Eighty residues against a bacterial (2Fe-2S)-binding protein

Target, a (2Fe-2S)-binding protein or one domain of it: MPKVTVLPEHKVYEVAAGDSVLNAVEAVNGELPFGCHHGTCSTCMTRVVSGMENLDPPNEQEKSTLSDFDAEPDQRLMCQAVIRGDITVDYS

Starting minibinder: SSALRNMIELVKEELSKNPEKALEMMRYFIKRLLKKKKVSEKKKRVLRKLKKILKEFKKENPDDEEADELIDLIDYILNR

Predicted structure:
Amino acid sequence: MPKVTVLPEHKVYEVAAGDSVLNAVEAVNGELPFGCHHGTCSTCMTRVVSGMENLDPPNEQEKSTLSDFDAEPDQRLMCQAVIRGDITVDYS
Amino acid sequence: SSALRNMIELVKEELSKNPEKALEMMRYFIKRLLKKKKVSEKKKRVLRKLKKILKEFKKENPDDEEADELIDLIDYILNR
């Protein structure tokens, strides 16, 4: 099962693959910053410290939102990014 | 851009239902722009809209220190 490590708190969640990082963490009663679950705002935009290769590539909606908010290459929308393996994210 | 417009509308909607969430959403946006060396004119227009929203919120919530801090951060970004 994928592990999501969340900085700065160093919390680790064991989650099911195949859903967004946000949904997967919420399913195990964890929390990540969010404003919506639809990829239309930037509140869940988070830096992926490691494991970017374990997320599905961004779809067109995620790309558009990331562009609108001038995301860096290491940033993804946690409400859209589909998890397949271990990641570490930092929302500070 | 549609995502920036959607964010503003979501903030307005949340401010009436859950002010703490709306302020948090604005804080994340503002803090990300604070980290940038340069802010586009499009983003500056969004900041001015958020400032207006925060000022309207303060009319009903004059002691809210989070709103005050966010207004100060917006002014810093716009004037640097």

The site lies largely on target loops, including P33 to C36 and T40 to T43, beside a helical stretch bearing F69 among the acidic D68, D70 and E72. The binder meets it mainly with its first two helices. All structures and effects on binding here are model predictions, untested at the bench. Mutations always refer to the binder.

1. The first trial combines L4H, K35R and K36R. L4 rests on target F69, K35 hydrogen-bonds to the backbone of target S92, and K36 bonds to target D70's backbone and pairs with E72. The variant ranks far worse than the start and is dropped. It has no reliable placement on the target, and the trial cannot single out one mutation.

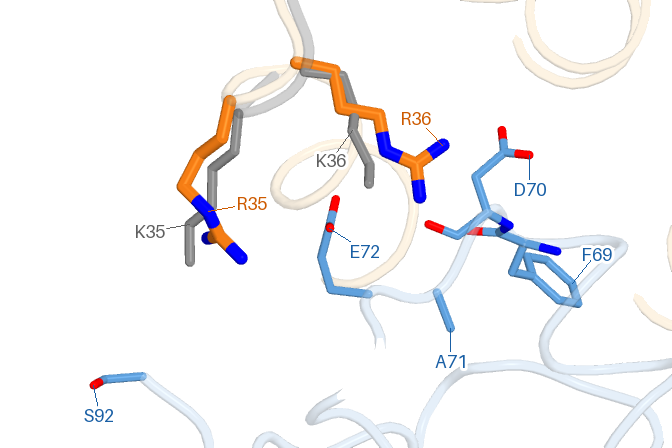
K35R and K36R overlaid on the starting pose near target D70, E72 and S92, with old side chains gray, new ones orange and target residues blue. Dashes in these pictures mark polar contacts in a single prediction; the text goes by what most predictions agree on, which may be fewer bonds.

2. L10F enlarges a helix 1 residue that touches target C41. The rank hardly moves, and leucine stays. The ring reaches target G35 and C36 instead, while binder N6 leaves target T40, so the exchanges may simply cancel.

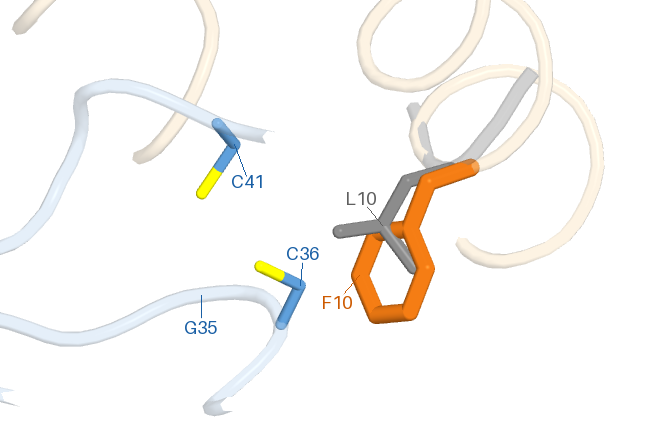
L10F with target G35, C36 and C41.

3. M25L alters a helix 2 residue lying against target G35 and T43. It ranks worse and is set aside. No dependable pose emerges; branched leucine may fit these loops less readily than slender methionine.

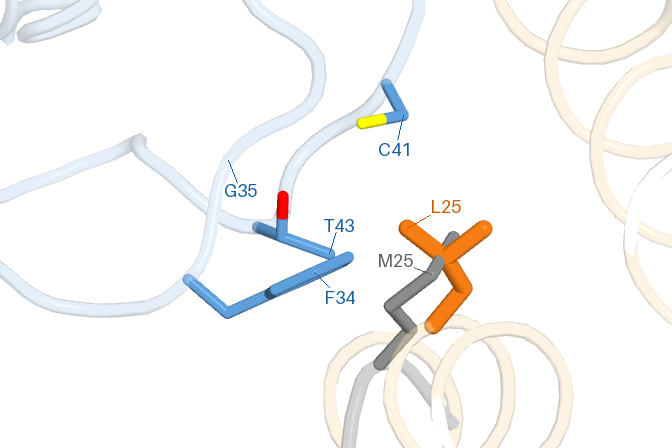
M25L with target F34, G35, C41 and T43.

4. R32E reverses a charge in helix 2, where arginine hydrogen-bonds to the side chain and backbone of target S42 and touches M45. The design ranks worse, so arginine remains. The pose is uncertain, but glutamate is shorter and cannot donate those hydrogen bonds, a likely cause.

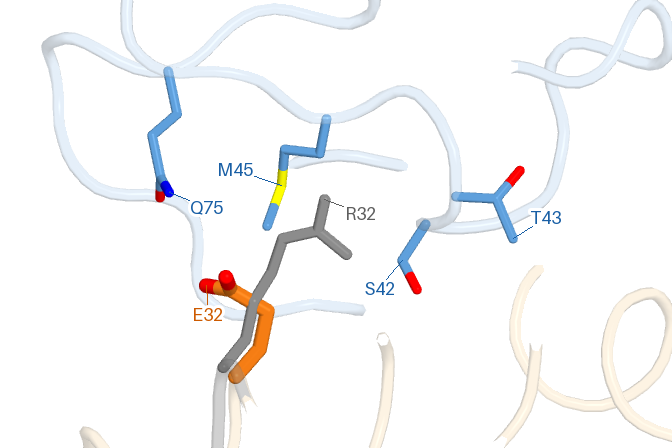
R32E with target S42, T43, M45 and Q75.

5. A3N changes an alanine early in helix 1 that touches target T65, D68 and F69 and bonds to D68 through its backbone. This ranks better and becomes the running best. N3 hydrogen-bonds to target Q61, S64, T65 and D68, and binder S1 gains a bond to D68, though N6 loses target T40. A small amide that both donates and accepts seems well matched to this polar patch.

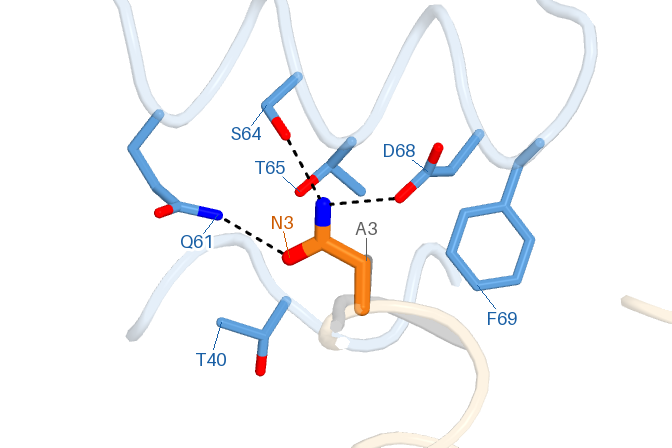
A3N with target Q61, S64, T65 and D68.

6. M7A, K21R and R32Q come together. M7 lies on target C41 and F69, K21 on target F34 and G35, and R32 bonds to target S42. The combination ranks far worse and is discarded. A7 keeps only C41, R21 bonds to the G35 backbone, and Q32 merely grazes target Y91 and S92. A few contacts form elsewhere, but probably cannot offset the losses at F69 and S42.

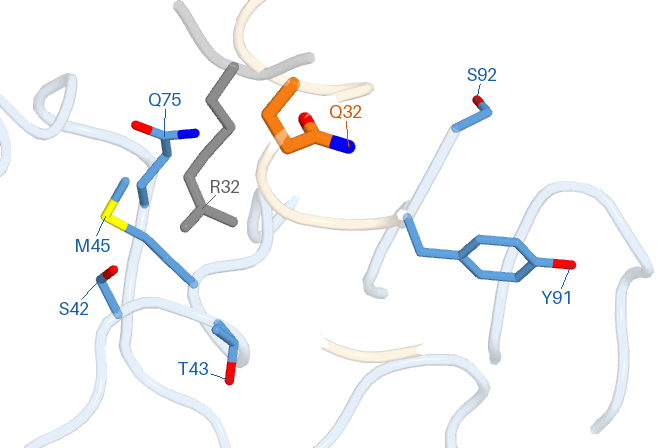
R32Q with target S42, M45, Y91 and S92.

7. K21L removes the helix 2 lysine that lies along target F34 and G35. The result ranks worse, and lysine is retained. Leucine scarcely reaches either residue, and binder Y28 loses target Y91, suggesting that this position needs length.

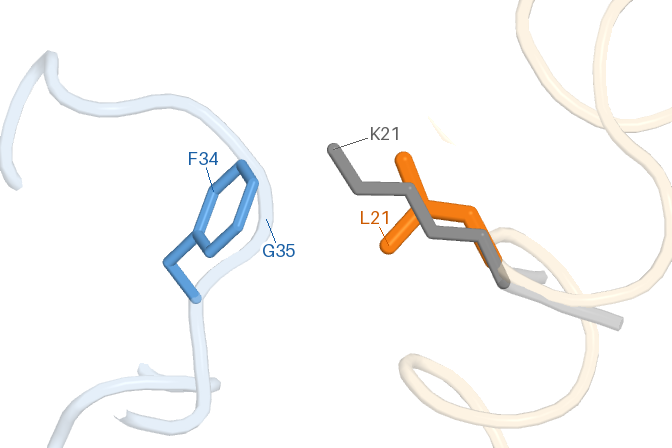
K21L with target F34 and G35.

8. N3Y, M7Q and R32F replace the residues that engage, respectively, the target's Q61 to D68 patch, C41 and F69, and S42 and M45. Ranking far worse, the variant goes no further. It finds no convincing pose. Two hydrogen-bonding sites receive bulky rings and a nonpolar contact receives an amide, any of which could be responsible.

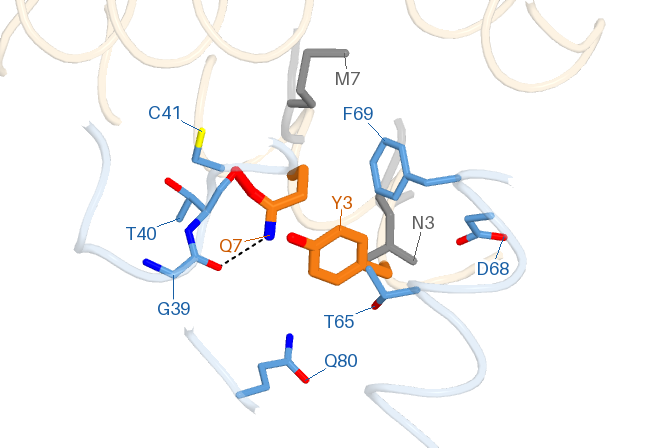
N3Y and M7Q with target C41, T65, D68 and F69.

9. M7L varies the helix 1 methionine covering target C41 and F69. The rank is essentially unchanged, and M7 stays. Leucine touches the same pair, so either nonpolar chain appears adequate.

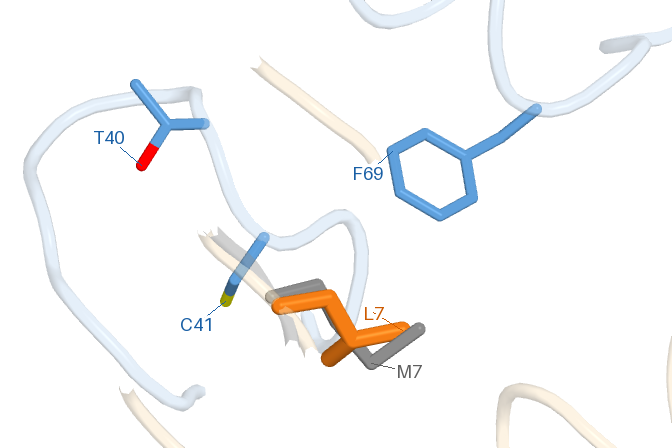
M7L with target T40, C41 and F69.

10. M25Q puts an amide where methionine meets target G35 and T43. It ranks far worse and is rejected. Q25 keeps T43 but loses G35; binder Y28 leaves target Y91, though R32 gains a bond to the backbone of target M45. Taken with M25L, this suggests a need for a chain both unbranched and nonpolar.

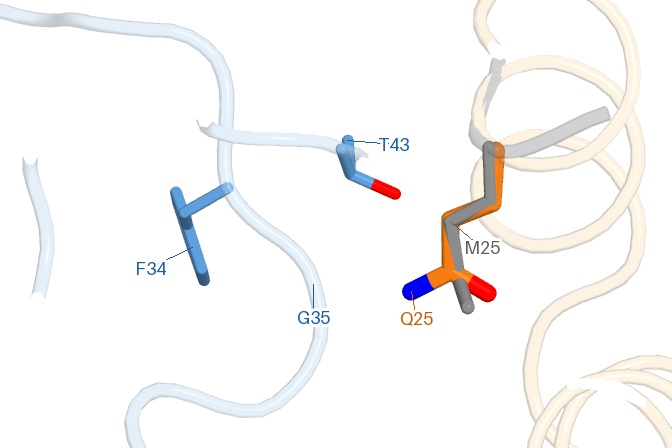
M25Q with target F34, G35 and T43.

11. F29Y adds a hydroxyl to the helix 2 ring that sits against target F69. The running best holds, as this ranks worse. Tyrosine still meets F69, so the contacts offer no explanation; burying the hydroxyl may be costly.

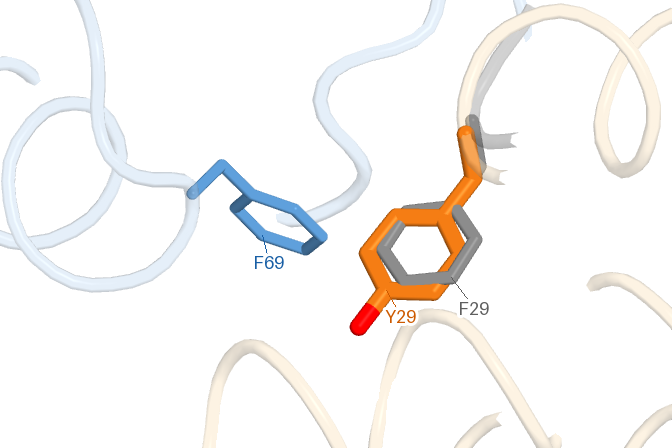
F29Y with target F69.

12. K43N shortens a helix 3 lysine that bonds to target D68's backbone and forms a salt bridge with D70. The design ranks better and is carried forward. N43 keeps the backbone bond and hydrogen-bonds to D70. Binder L4 now touches target D68, binder S40 bonds to target D70, and binder K42 to the backbone of target S67. The shorter chain may let its neighbours settle closer.

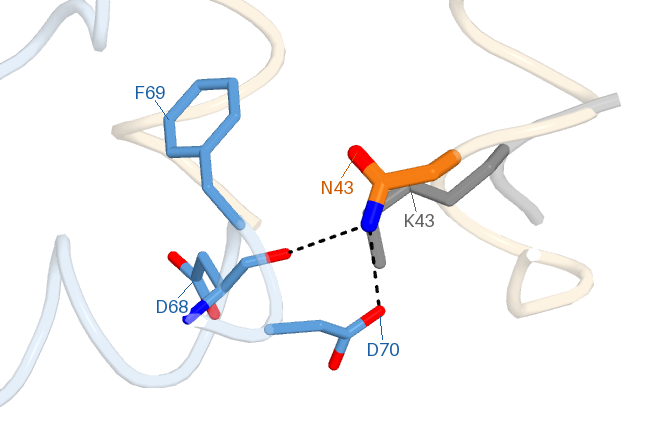
K43N with target D68, F69 and D70.

13. K36I replaces the loop lysine that bonds to target D70's backbone and pairs with E72. It ranks worse and is not kept. Isoleucine only leans on E72, and contacts shift elsewhere, with binder N3, K21 and M25 each losing one. Losing a positive charge beside acidic residues is the likely cost.

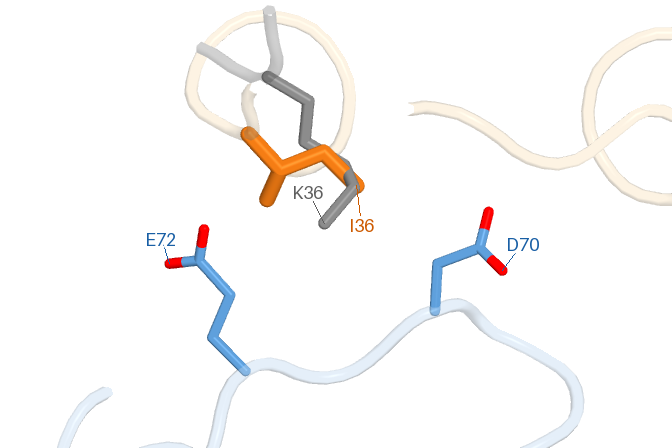
K36I with target D70 and E72.

14. L10Q makes polar a residue now touching target C36 and C41. The variant ranks worse, leaving leucine in place. Q10 trades both cysteines for a hydrogen bond to target T40, and binder M25 loses target T43. Since phenylalanine is tolerated, nonpolar cover seems to matter more here than exact shape.

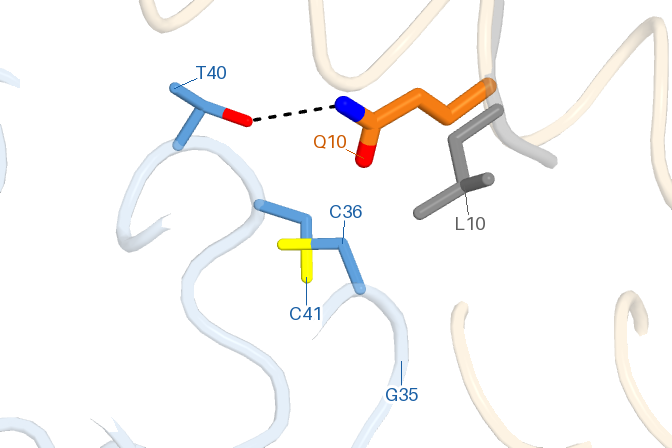
L10Q with target C36, T40 and C41.

15. L4A, E24M and L50Q are applied at once. L4 touches target D68 and F69, while E24 in helix 2 and L50 in helix 3 have no lasting target contact. Together they rank better, giving a new running best. A4 just brushes F69, M24 settles on target T43, and Q50 stays clear. Binder M25 gains target C41, K21 shifts from target F34 to G35, and Y28 gives up target T43. Added nonpolar cover on this loop may help, but no mutation is isolated.

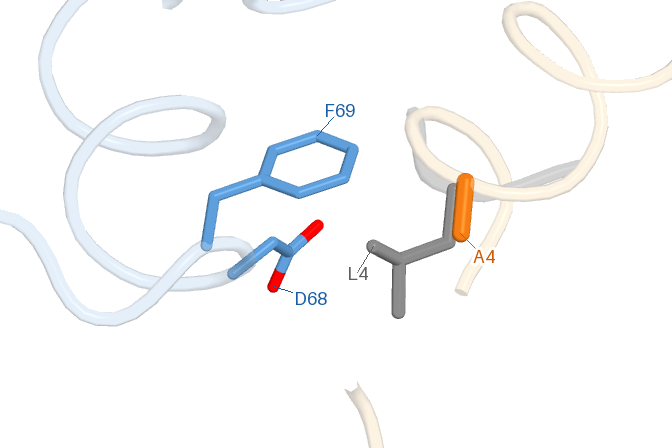
L4A with target D68 and F69.

16. M24I, R32K and K42Q follow. M24 rests on target T43, R32 bonds to target S42 and touches M45, and K42 skims target S67, D68 and D70. This set ranks worse and is abandoned. I24 loses contact, K32 bonds to the S42 and M45 backbones but not the S42 side chain, and Q42 bonds to the D68 backbone. Either loss could outweigh these gains and others nearby.

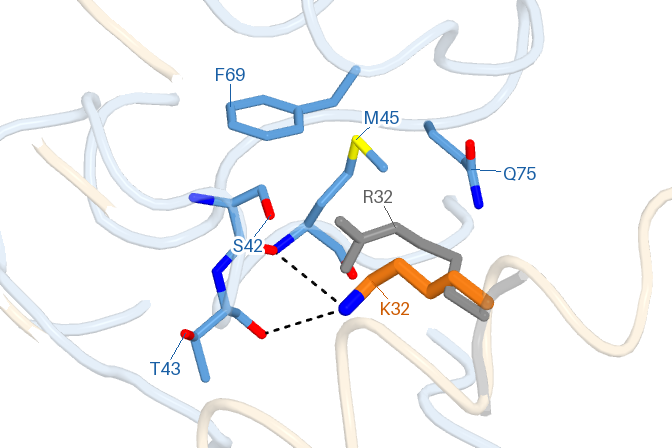
R32K with target S42, T43 and M45.

17. K35R, now alone, changes the helix 2 lysine bonded to the backbone of target S92. It ranks about level, and lysine is kept. Arginine makes the same bond, which points toward L4H or K36R in trial 1, although the background has since changed.

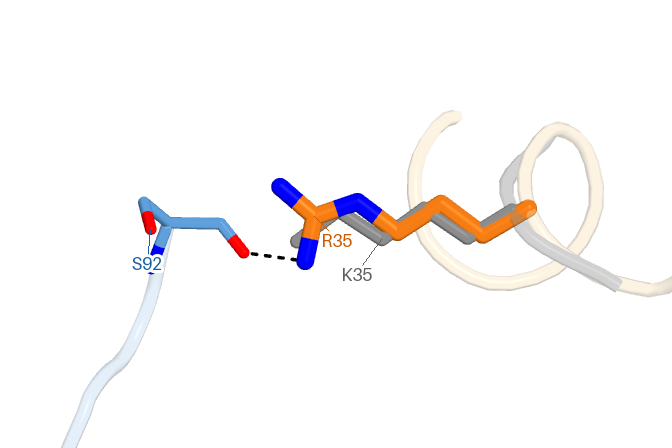
K35R with target S92.

18. A4L restores leucine where alanine grazes target F69. The rank stays much the same, so A4 remains. Leucine regains target D68 and F69, and binder K42 pairs with target D70. The gain in trial 15 therefore probably comes from E24M, L50Q or both.

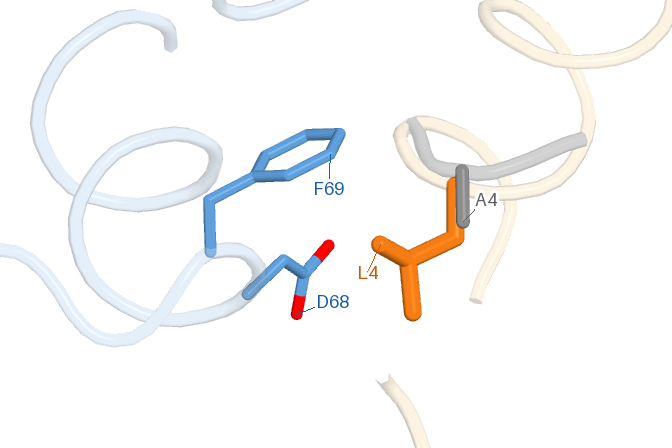
A4L with target D68 and F69.

The best design overall is that of trial 15, carrying A3N, L4A, E24M, K43N and L50Q. It ranks far better than the start, with a confidently predicted interface.

Final minibinder: SSNARNMIELVKEELSKNPEKALMMMRYFIKRLLKKKKVSEKNKRVLRKQKKILKEFKKENPDDEEADELIDLIDYILNR

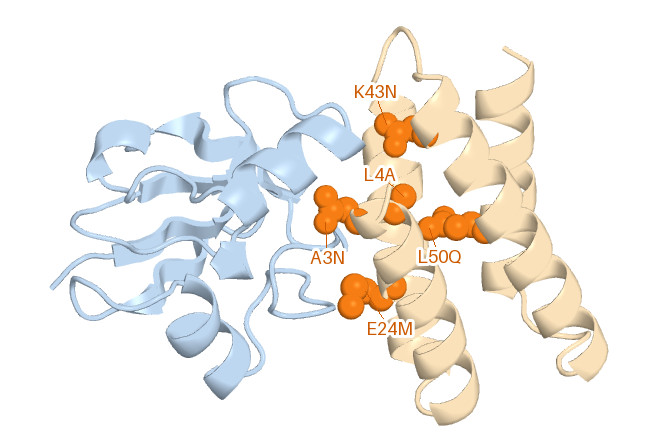
The final complex, with the target pale blue, the binder pale orange and side chains that differ from the start as orange spheres.

The predictions favor nonpolar cover over the target's cysteine-bearing loops and F69: methionine at binder position 25, methionine or leucine at 7, leucine or phenylalanine at 10, phenylalanine at 29 and, less certainly, methionine at 24. Around this core they favor asparagine at 3 for the target's Q61 to D68 patch and at 43 for target D70. Long basic chains suit the rest: K21 by target G35, R32 at target S42, K36 at target D70 and E72, and lysine or arginine at 35 for target S92. Position 4 accepts alanine or leucine. The models disfavor glutamine at 10 or 25, leucine at 21 or 25, tyrosine at 29, glutamate at 32 and isoleucine at 36.